Researcher: The target is the sulfur carrier protein ThiS from Vibrionaceae: MSTIALMVNDKAMDVPPGISLHALLEQLAMPLQATAVAVNEEIVSRPSWETTVLSDGDRIALFQAIAGG

The starting nanobody, numbered sequentially along its chain, is: DVQLVESGGGLVQPGGSLRLSCAYSGSSYSLIDVDWYRQAPGKERELVAGIGGSGTRYADSTNYADSVKGRFTISRDSAKNTVYLQMNSLKPEDTAVYYCNALFMRGSTVYAYWGQGTQVTVSS

Computed backbone of the complex, before any changes:
Amino acid sequence: MSTIALMVNDKAMDVPPGISLHALLEQLAMPLQATAVAVNEEIVSRPSWETTVLSDGDRIALFQAIAGG
Amino acid sequence: DVQLVESGGGLVQPGGSLRLSCAYSGSSYSLIDVDWYRQAPGKERELVAGIGGSGTRYADSTNYADSVKGRFTISRDSAKNTVYLQMNSLKPEDTAVYYCNALFMRGSTVYAYWGQGTQVTVSS
């Protein structure tokens, strides 16, 4: 019955309570080797995604990495 | 500019150990994290282990592929700008080219870098 609301790159998105950051990124089909993520303006490193549980009102910023030199 | 250099690969007997290094240099960028990937002939590249960079929430957080848990340990020495992968109890199926992949941030831009890879061969 319940959902939580996230802002993903300033777009509203309803997801189940207790969703992990990893699960959100899988739902969005984001590539692991080329994505960086901030939650509430703090970068969450890729190893932490499975253990990062999202809460109602969290602001998610997705960054697609550019190939470095 | 950032450069990543892997080292430490080689030929080892089953049950043996190797320590891989991924040294990153020349960067004024903030390290987000470092992952080790591997690719065996005819297979897709797969994540092996990852570690968070300094200055991130959950710095030094790690994760591991199920196939290597309990055998491999990832660590970071920030003073040396180096990430290590200690590989113990090596098996023939660990044979692959191992690559480090790092994400850095400069301003609001994220950059991804790959090393050229180091060969690990576990020969029965």

Modeller: All structures and outcomes here are computed predictions, with no measurements behind them.

Researcher: The first trial is Val110Leu, in the binder's CDR3. The valine rests against the target's Ala36, Phe63 and Ala65, and its backbone hydrogen-bonds to that of Ile66. What happens?

Modeller: The design ranks higher and becomes the parent sequence. Leucine keeps those contacts and also reaches the target's Thr35 and Gln64, so it probably fills this largely nonpolar patch better. Elsewhere, the binder's Tyr58 gains a hydrogen bond to target Ser45, while the binder's Asp33 loses its salt bridge to target Arg46.

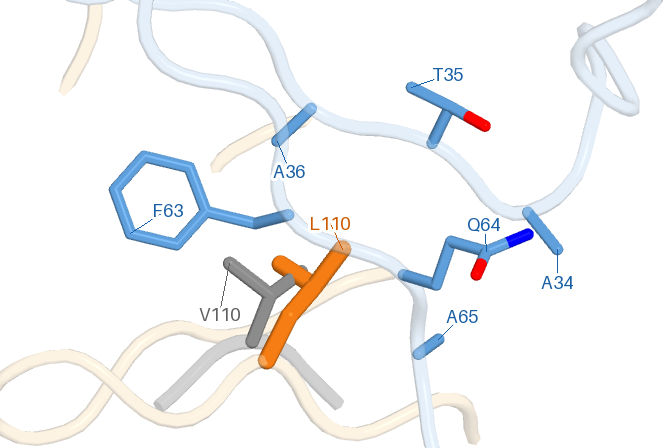
Val110Leu beside target Thr35, Ala36, Phe63, Gln64 and Ala65, with the old side chain gray, the new one orange and the target's residues blue. Here and below, any dashes link polar atoms that lie close in one sampled model; the text goes by what most predictions agree on, which may be fewer bonds.

Researcher: What about Asp33Glu in CDR1 together with Ala112Pro in CDR3? Asp33 hydrogen-bonds to the backbone of target Arg46, and Ala112 pairs backbone to backbone with target Ile66 and Gly68.

Modeller: Computed binding goes down, so neither swap is kept. Glu33 holds the hydrogen bond, forms a salt bridge with Arg46 and touches target Pro47. Pro112 meets target Ala65 but loses the backbone pairing. Proline has no amide hydrogen to donate, which makes it the likelier cause, though this trial cannot separate the two.

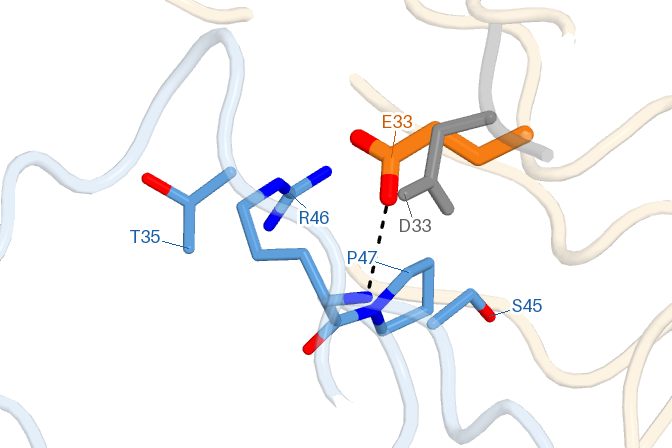
Asp33Glu with target Ser45, Arg46 and Pro47.

Researcher: Take Leu110Asn. The leucine lies against the target's Thr35, Ala36 and Phe63 to Ala65.

Modeller: That is a large predicted loss, and the complex can no longer be modelled with confidence. Asparagine is close to leucine in size, but its polar amide is presumably costly to bury on this patch. Leucine stays.

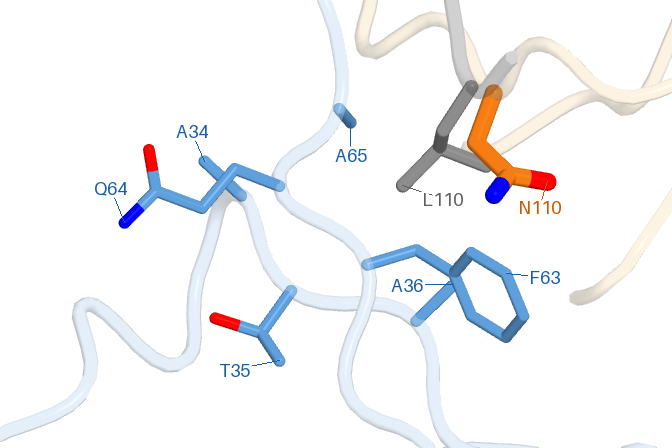
Leu110Asn with target Thr35, Ala36, Phe63, Gln64 and Ala65.

Researcher: In CDR2, Gly52 only grazes the target's Ser45 and Pro47. How does Gly52Ser fare?

Modeller: The calculation disfavors it, so glycine remains. Serine makes hardly any contact either, and nearby the binder's Arg57 loses its salt bridge to target Glu42, while its Thr56 and Tyr58 lose some packing. Even a small side chain may disturb this loop's shape.

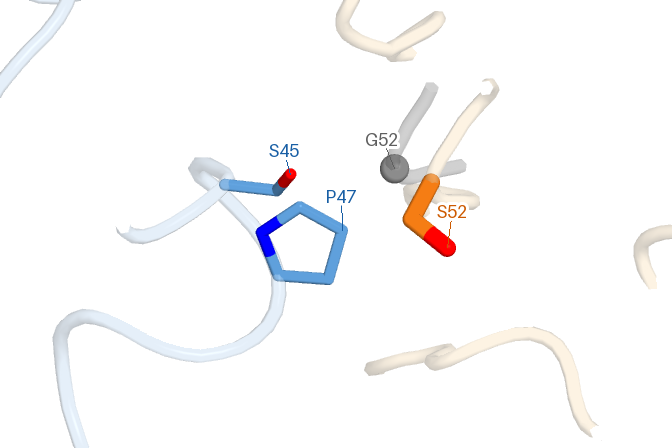
Gly52Ser near target Ser45 and Pro47.

Researcher: And Ala112Asn, where the alanine's backbone bonds to target Ile66 and Gly68?

Modeller: It ranks lower and is dropped. Asparagine touches the target's Ala34 and keeps the bond to Gly68, but the one to Ile66 disappears. The added contact apparently does not make up for the weaker backbone pairing.

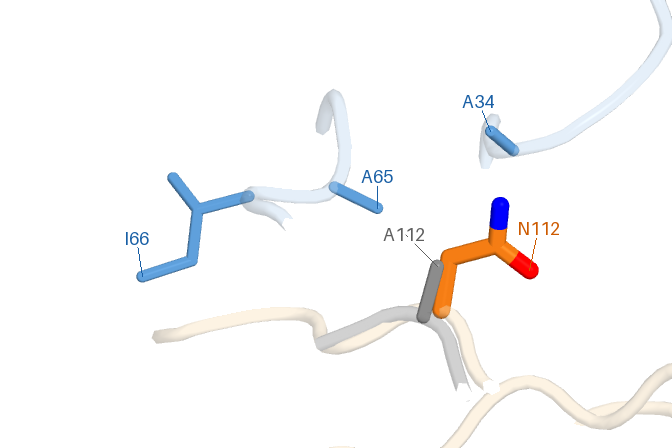
Ala112Asn with target Ala34, Ala65 and Ile66.

Researcher: Thr109 in CDR3 leans on target Ile66. What does Thr109Ile do?

Modeller: The ranking is essentially unchanged, and the parent sequence keeps threonine. Isoleucine meets the same Ile66 and nothing new, which suggests that extra nonpolar surface has little to offer here.

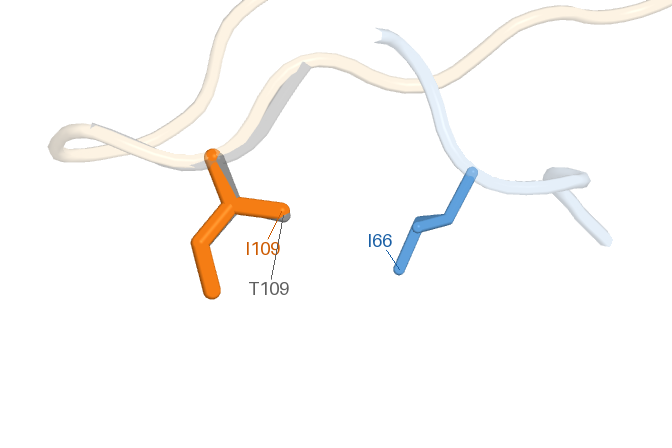
Thr109Ile beside target Ile66.

Researcher: Consider Tyr58Val in CDR2 with Leu103Ile in CDR3. Tyr58 sits against target Val44 and Ser48 and has a backbone hydrogen bond with Ser45. Leu103 touches target Ala34.

Modeller: Computed binding drops sharply, with no reliable placement of the binder, and both swaps are discarded. Valine lacks tyrosine's reach and hydroxyl, and isoleucine branches closer to the backbone than leucine. Either could spoil the fit, so neither can be singled out.

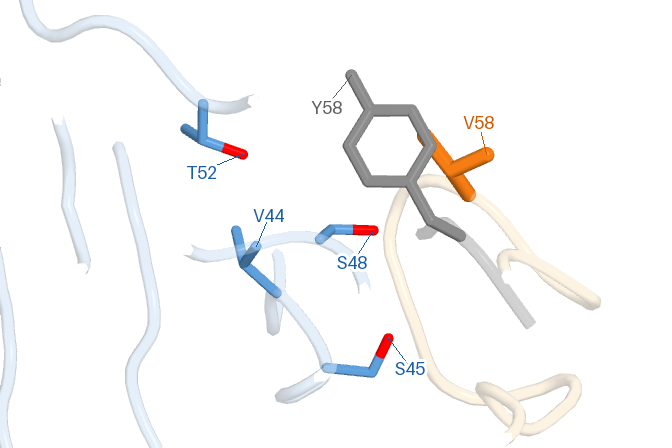
Tyr58Val with target Val44, Ser45 and Ser48.

Researcher: What if Gly52, with its faint contact to target Ser45 and Pro47, takes the swap Gly52Phe?

Modeller: That is expected to hurt, and it is not kept. The ring lies against the target's Ser45, Arg46 and Pro47, and the binder's Asp33 regains its salt bridge. However, Asp33 and Tyr58 lose their hydrogen bonds to the target, and Arg57 again loses its salt bridge with Glu42. As with serine, a side chain here seems to unsettle its neighbours.

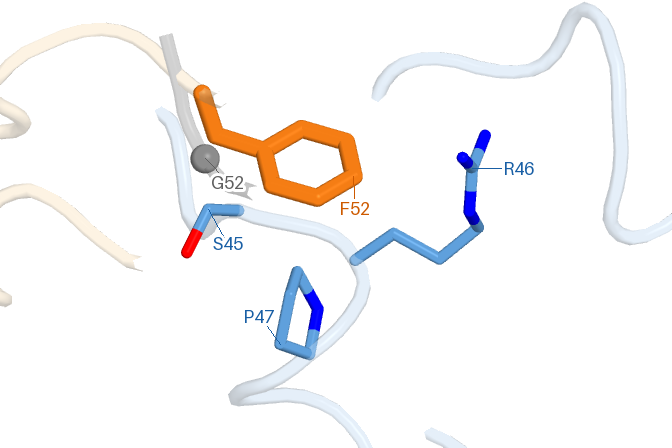
Gly52Phe with target Ser45, Arg46 and Pro47.

Researcher: How about Asp33Tyr? The aspartate hydrogen-bonds to the backbone of target Arg46.

Modeller: The design ranks lower, so the parent sequence stands. Tyrosine rests against Arg46 without that hydrogen bond. A carboxylate, which can accept a backbone hydrogen bond and complement the arginine's charge, probably suits the spot better than a neutral ring.

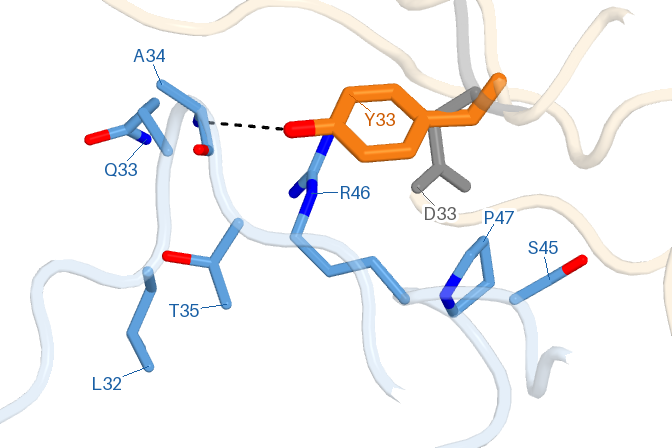
Asp33Tyr with target Ser45, Arg46 and Pro47.

Researcher: Leu103 contacts target Ala34. What comes of Leu103Met?

Modeller: A predicted loss, and leucine is retained. Methionine touches the same Ala34, and the binder's framework Trp114 picks up a contact with target Gln33. These contacts do not account for the decline.

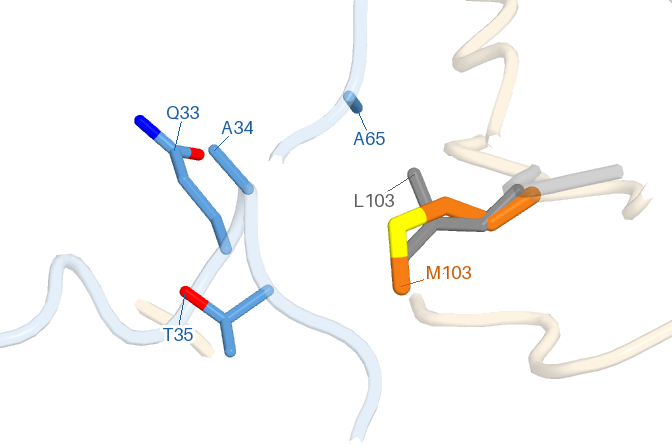
Leu103Met with target Gln33, Ala34, Thr35 and Ala65.

Researcher: Now Ala112Glu, again replacing the alanine whose backbone pairs with target Ile66 and Gly68.

Modeller: Computed binding goes up, and Glu112 joins Leu110 in the parent sequence. Glutamate preserves the pairing with both target residues, which proline and asparagine did not. It gains no new contact, though, so its advantage over alanine is unexplained.

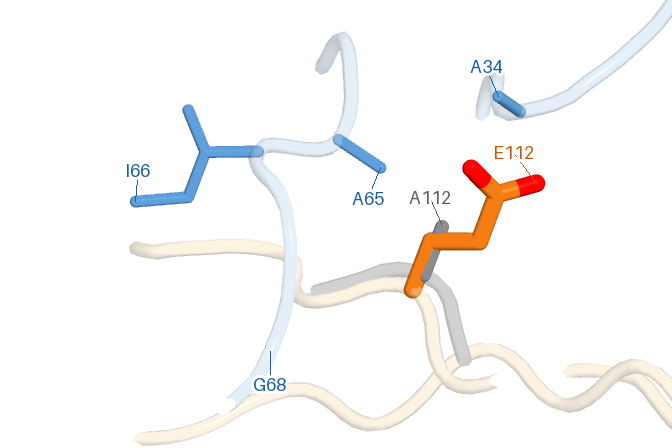
Ala112Glu with target Ala34, Ala65, Ile66 and Gly68.

Researcher: Ser108 in CDR3 just brushes target Phe63. What about Ser108Tyr?

Modeller: It ranks about level with the parent sequence and is not carried forward. Tyrosine does settle against Phe63, but a contact at what seems to be the rim of the interface brings no clear predicted benefit.

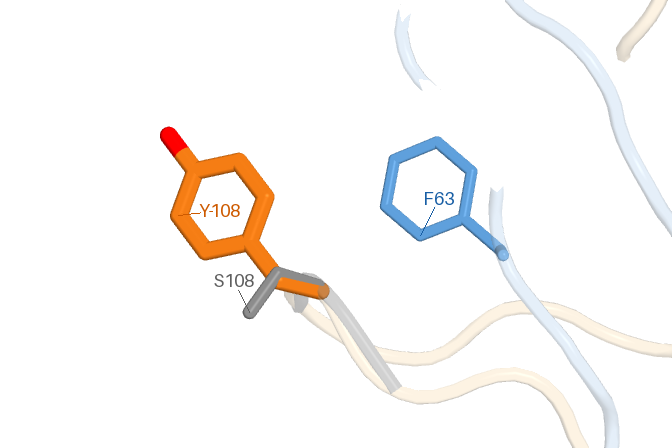
Ser108Tyr beside target Phe63.

Researcher: Suppose Leu110Phe comes with Glu112Leu. Leu110 covers the target's patch around Ala36 and Phe63, and Glu112 has the backbone bonds to Ile66 and Gly68.

Modeller: The pair is disfavored by the calculation and set aside. Phe110 reaches target Ile43 but gives up Thr35 and Gln64, while Leu112 adds a contact with Ala34. Both keep their backbone bonds, but the binder's Tyr58 loses its hold on target Val44 and Ser45. The ring may fit less well, the glutamate may be missed, or both.

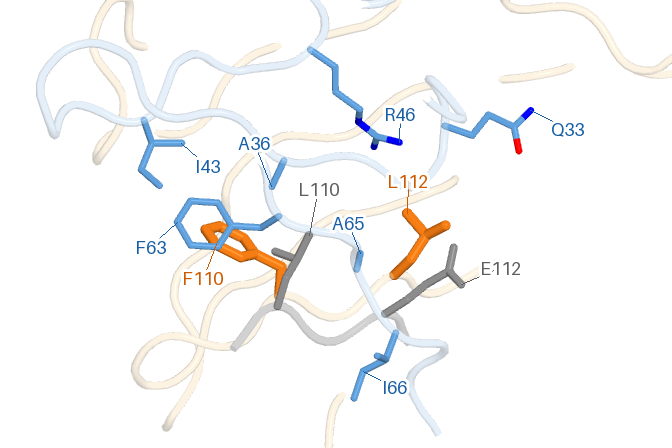
Leu110Phe and Glu112Leu with target Ala36, Ile43, Phe63, Ala65 and Ile66.

Researcher: And Gly52His with Arg57Ile, both in CDR2? Gly52 scarcely meets the target, while Arg57 has a salt bridge to target Glu42 and a backbone bond to Ile43.

Modeller: Together they rank lower, and neither is adopted. His52 contacts the target's Ser45, Arg46 and Pro47, but Ile57 makes no lasting contact, and the binder's Thr56 comes away from target Ile43 and Ser45. Removing the positive charge is a plausible cause, but so is replacing the glycine, given the results with serine and phenylalanine.

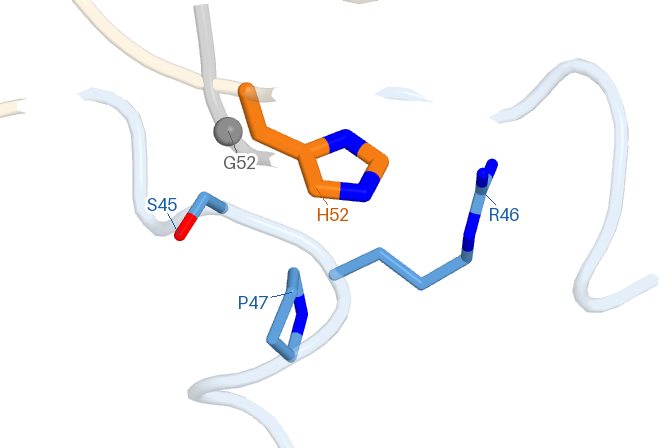
Gly52His with target Ser45, Arg46 and Pro47.

Researcher: Tyr113, at the end of CDR3, lies against Gly68 in the target's tail. How does Tyr113Val do?

Modeller: It is expected to hurt, so tyrosine stays. Valine still touches Gly68, and the binder's Met105 gains a contact with target Ile43, so no lost partner explains the result. A broad ring may simply cover a glycine backbone better.

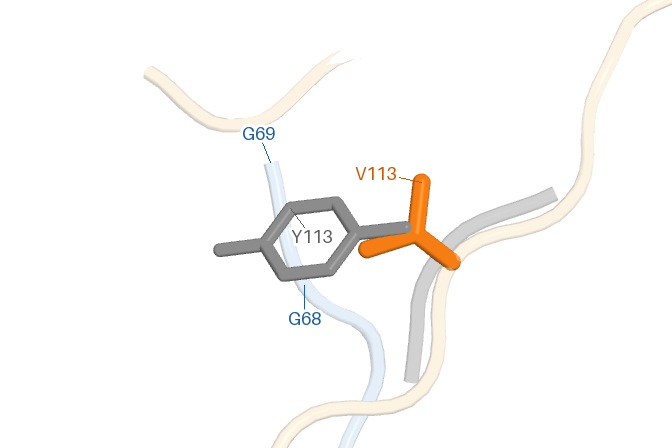
Tyr113Val with target Gly68 and Gly69.

Researcher: What about Glu112His? The glutamate's contacts are its backbone bonds to target Ile66 and Gly68.

Modeller: The design ranks far lower, and glutamate is kept. Histidine retains those bonds and adds packing against the target's Ala65, Ile66 and Ala67, so the contacts do not explain so large a fall. Intact backbone pairing is evidently not enough, and the side chain's shape or charge may matter too.

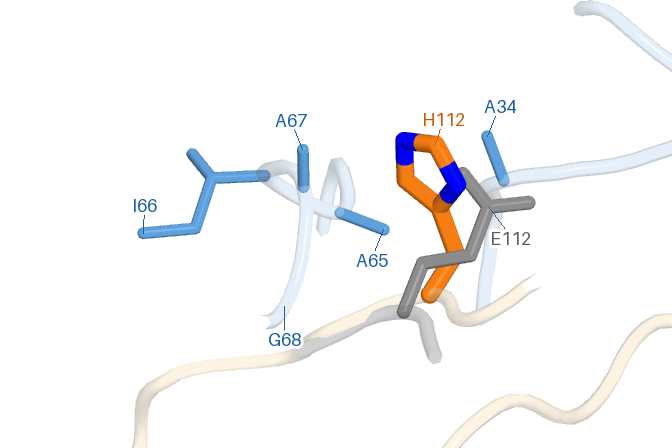
Glu112His with target Ala65, Ile66, Ala67 and Gly68.

Researcher: Take Asp33Glu with Arg57Lys. Asp33 bonds to the backbone of target Arg46, while Arg57 forms the salt bridge with Glu42 and the backbone bond with Ile43.

Modeller: This is a predicted gain, and both swaps enter the parent sequence. Glu33 keeps the hydrogen bond, adds a salt bridge to Arg46 and touches target Ser45 and Pro47. Lys57 preserves both of arginine's interactions and also lies against Glu42. The binder's framework Leu47 and Asn63 now engage Arg46 too, although its Thr56 and Tyr58 lose contact with Ser45. Having both charge pairs at once plausibly helps, but neither swap appears alone, so neither can claim the credit.

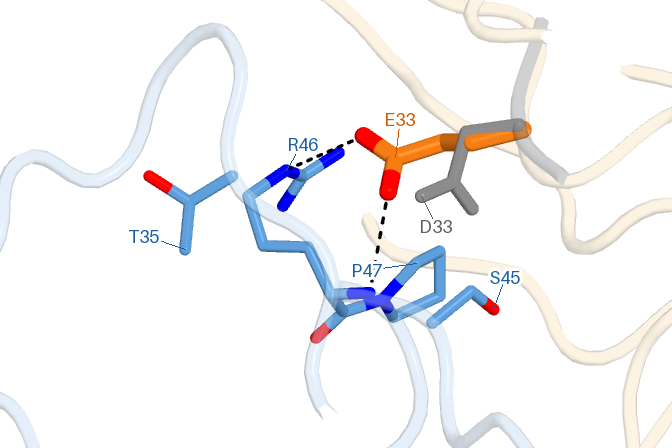
Asp33Glu with target Ser45, Arg46 and Pro47.

Researcher: Which design is best overall?

Modeller: That one, carrying Asp33Glu, Arg57Lys, Val110Leu and Ala112Glu. It ranks far above the starting nanobody, and its interface is predicted with confidence. Its sequence is: DVQLVESGGGLVQPGGSLRLSCAYSGSSYSLIEVDWYRQAPGKERELVAGIGGSGTKYADSTNYADSVKGRFTISRDSAKNTVYLQMNSLKPEDTAVYYCNALFMRGSTLYEYWGQGTQVTVSS

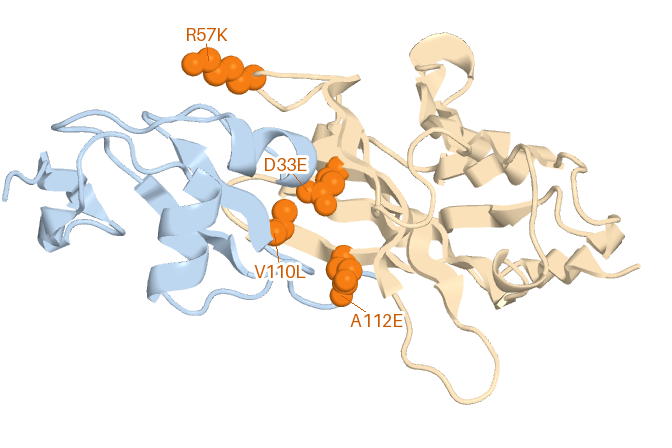
The whole final complex, with the target pale blue, the binder pale orange and the side chains that differ from the start as orange spheres.

Researcher: What does this target want from a binder?

Modeller: The predictions favor a medium-sized nonpolar side chain at binder position 110, covering the target's Ala36, Phe63 and Ala65. Leucine does best among those tried, and polar asparagine is strongly disfavored. They also favor backbone pairing of binder positions 110 and 112 with the target's tail at Ile66 and Gly68. Glutamate is preferred at 112, for reasons the contacts leave open, while asparagine, especially histidine, and probably proline are to be avoided.

On the target's stretch from Glu42 to Ser48, the favored designs match charges: acidic binder residues at 33 and 35 face Arg46, and a basic one at 57 faces Glu42. The best design uses Glu33 with Lys57, and tyrosine at 33 is disfavored.

The calculation also supports keeping the binder's Gly52, Leu103 and Tyr113, and probably Tyr58, which is only changed as part of a pair. Bulkier side chains at 108 and 109 make no clear difference. Extra contact alone is a poor guide here, since bulky residues at 52 and 112 touch more of the target in designs whose predicted binding is worse.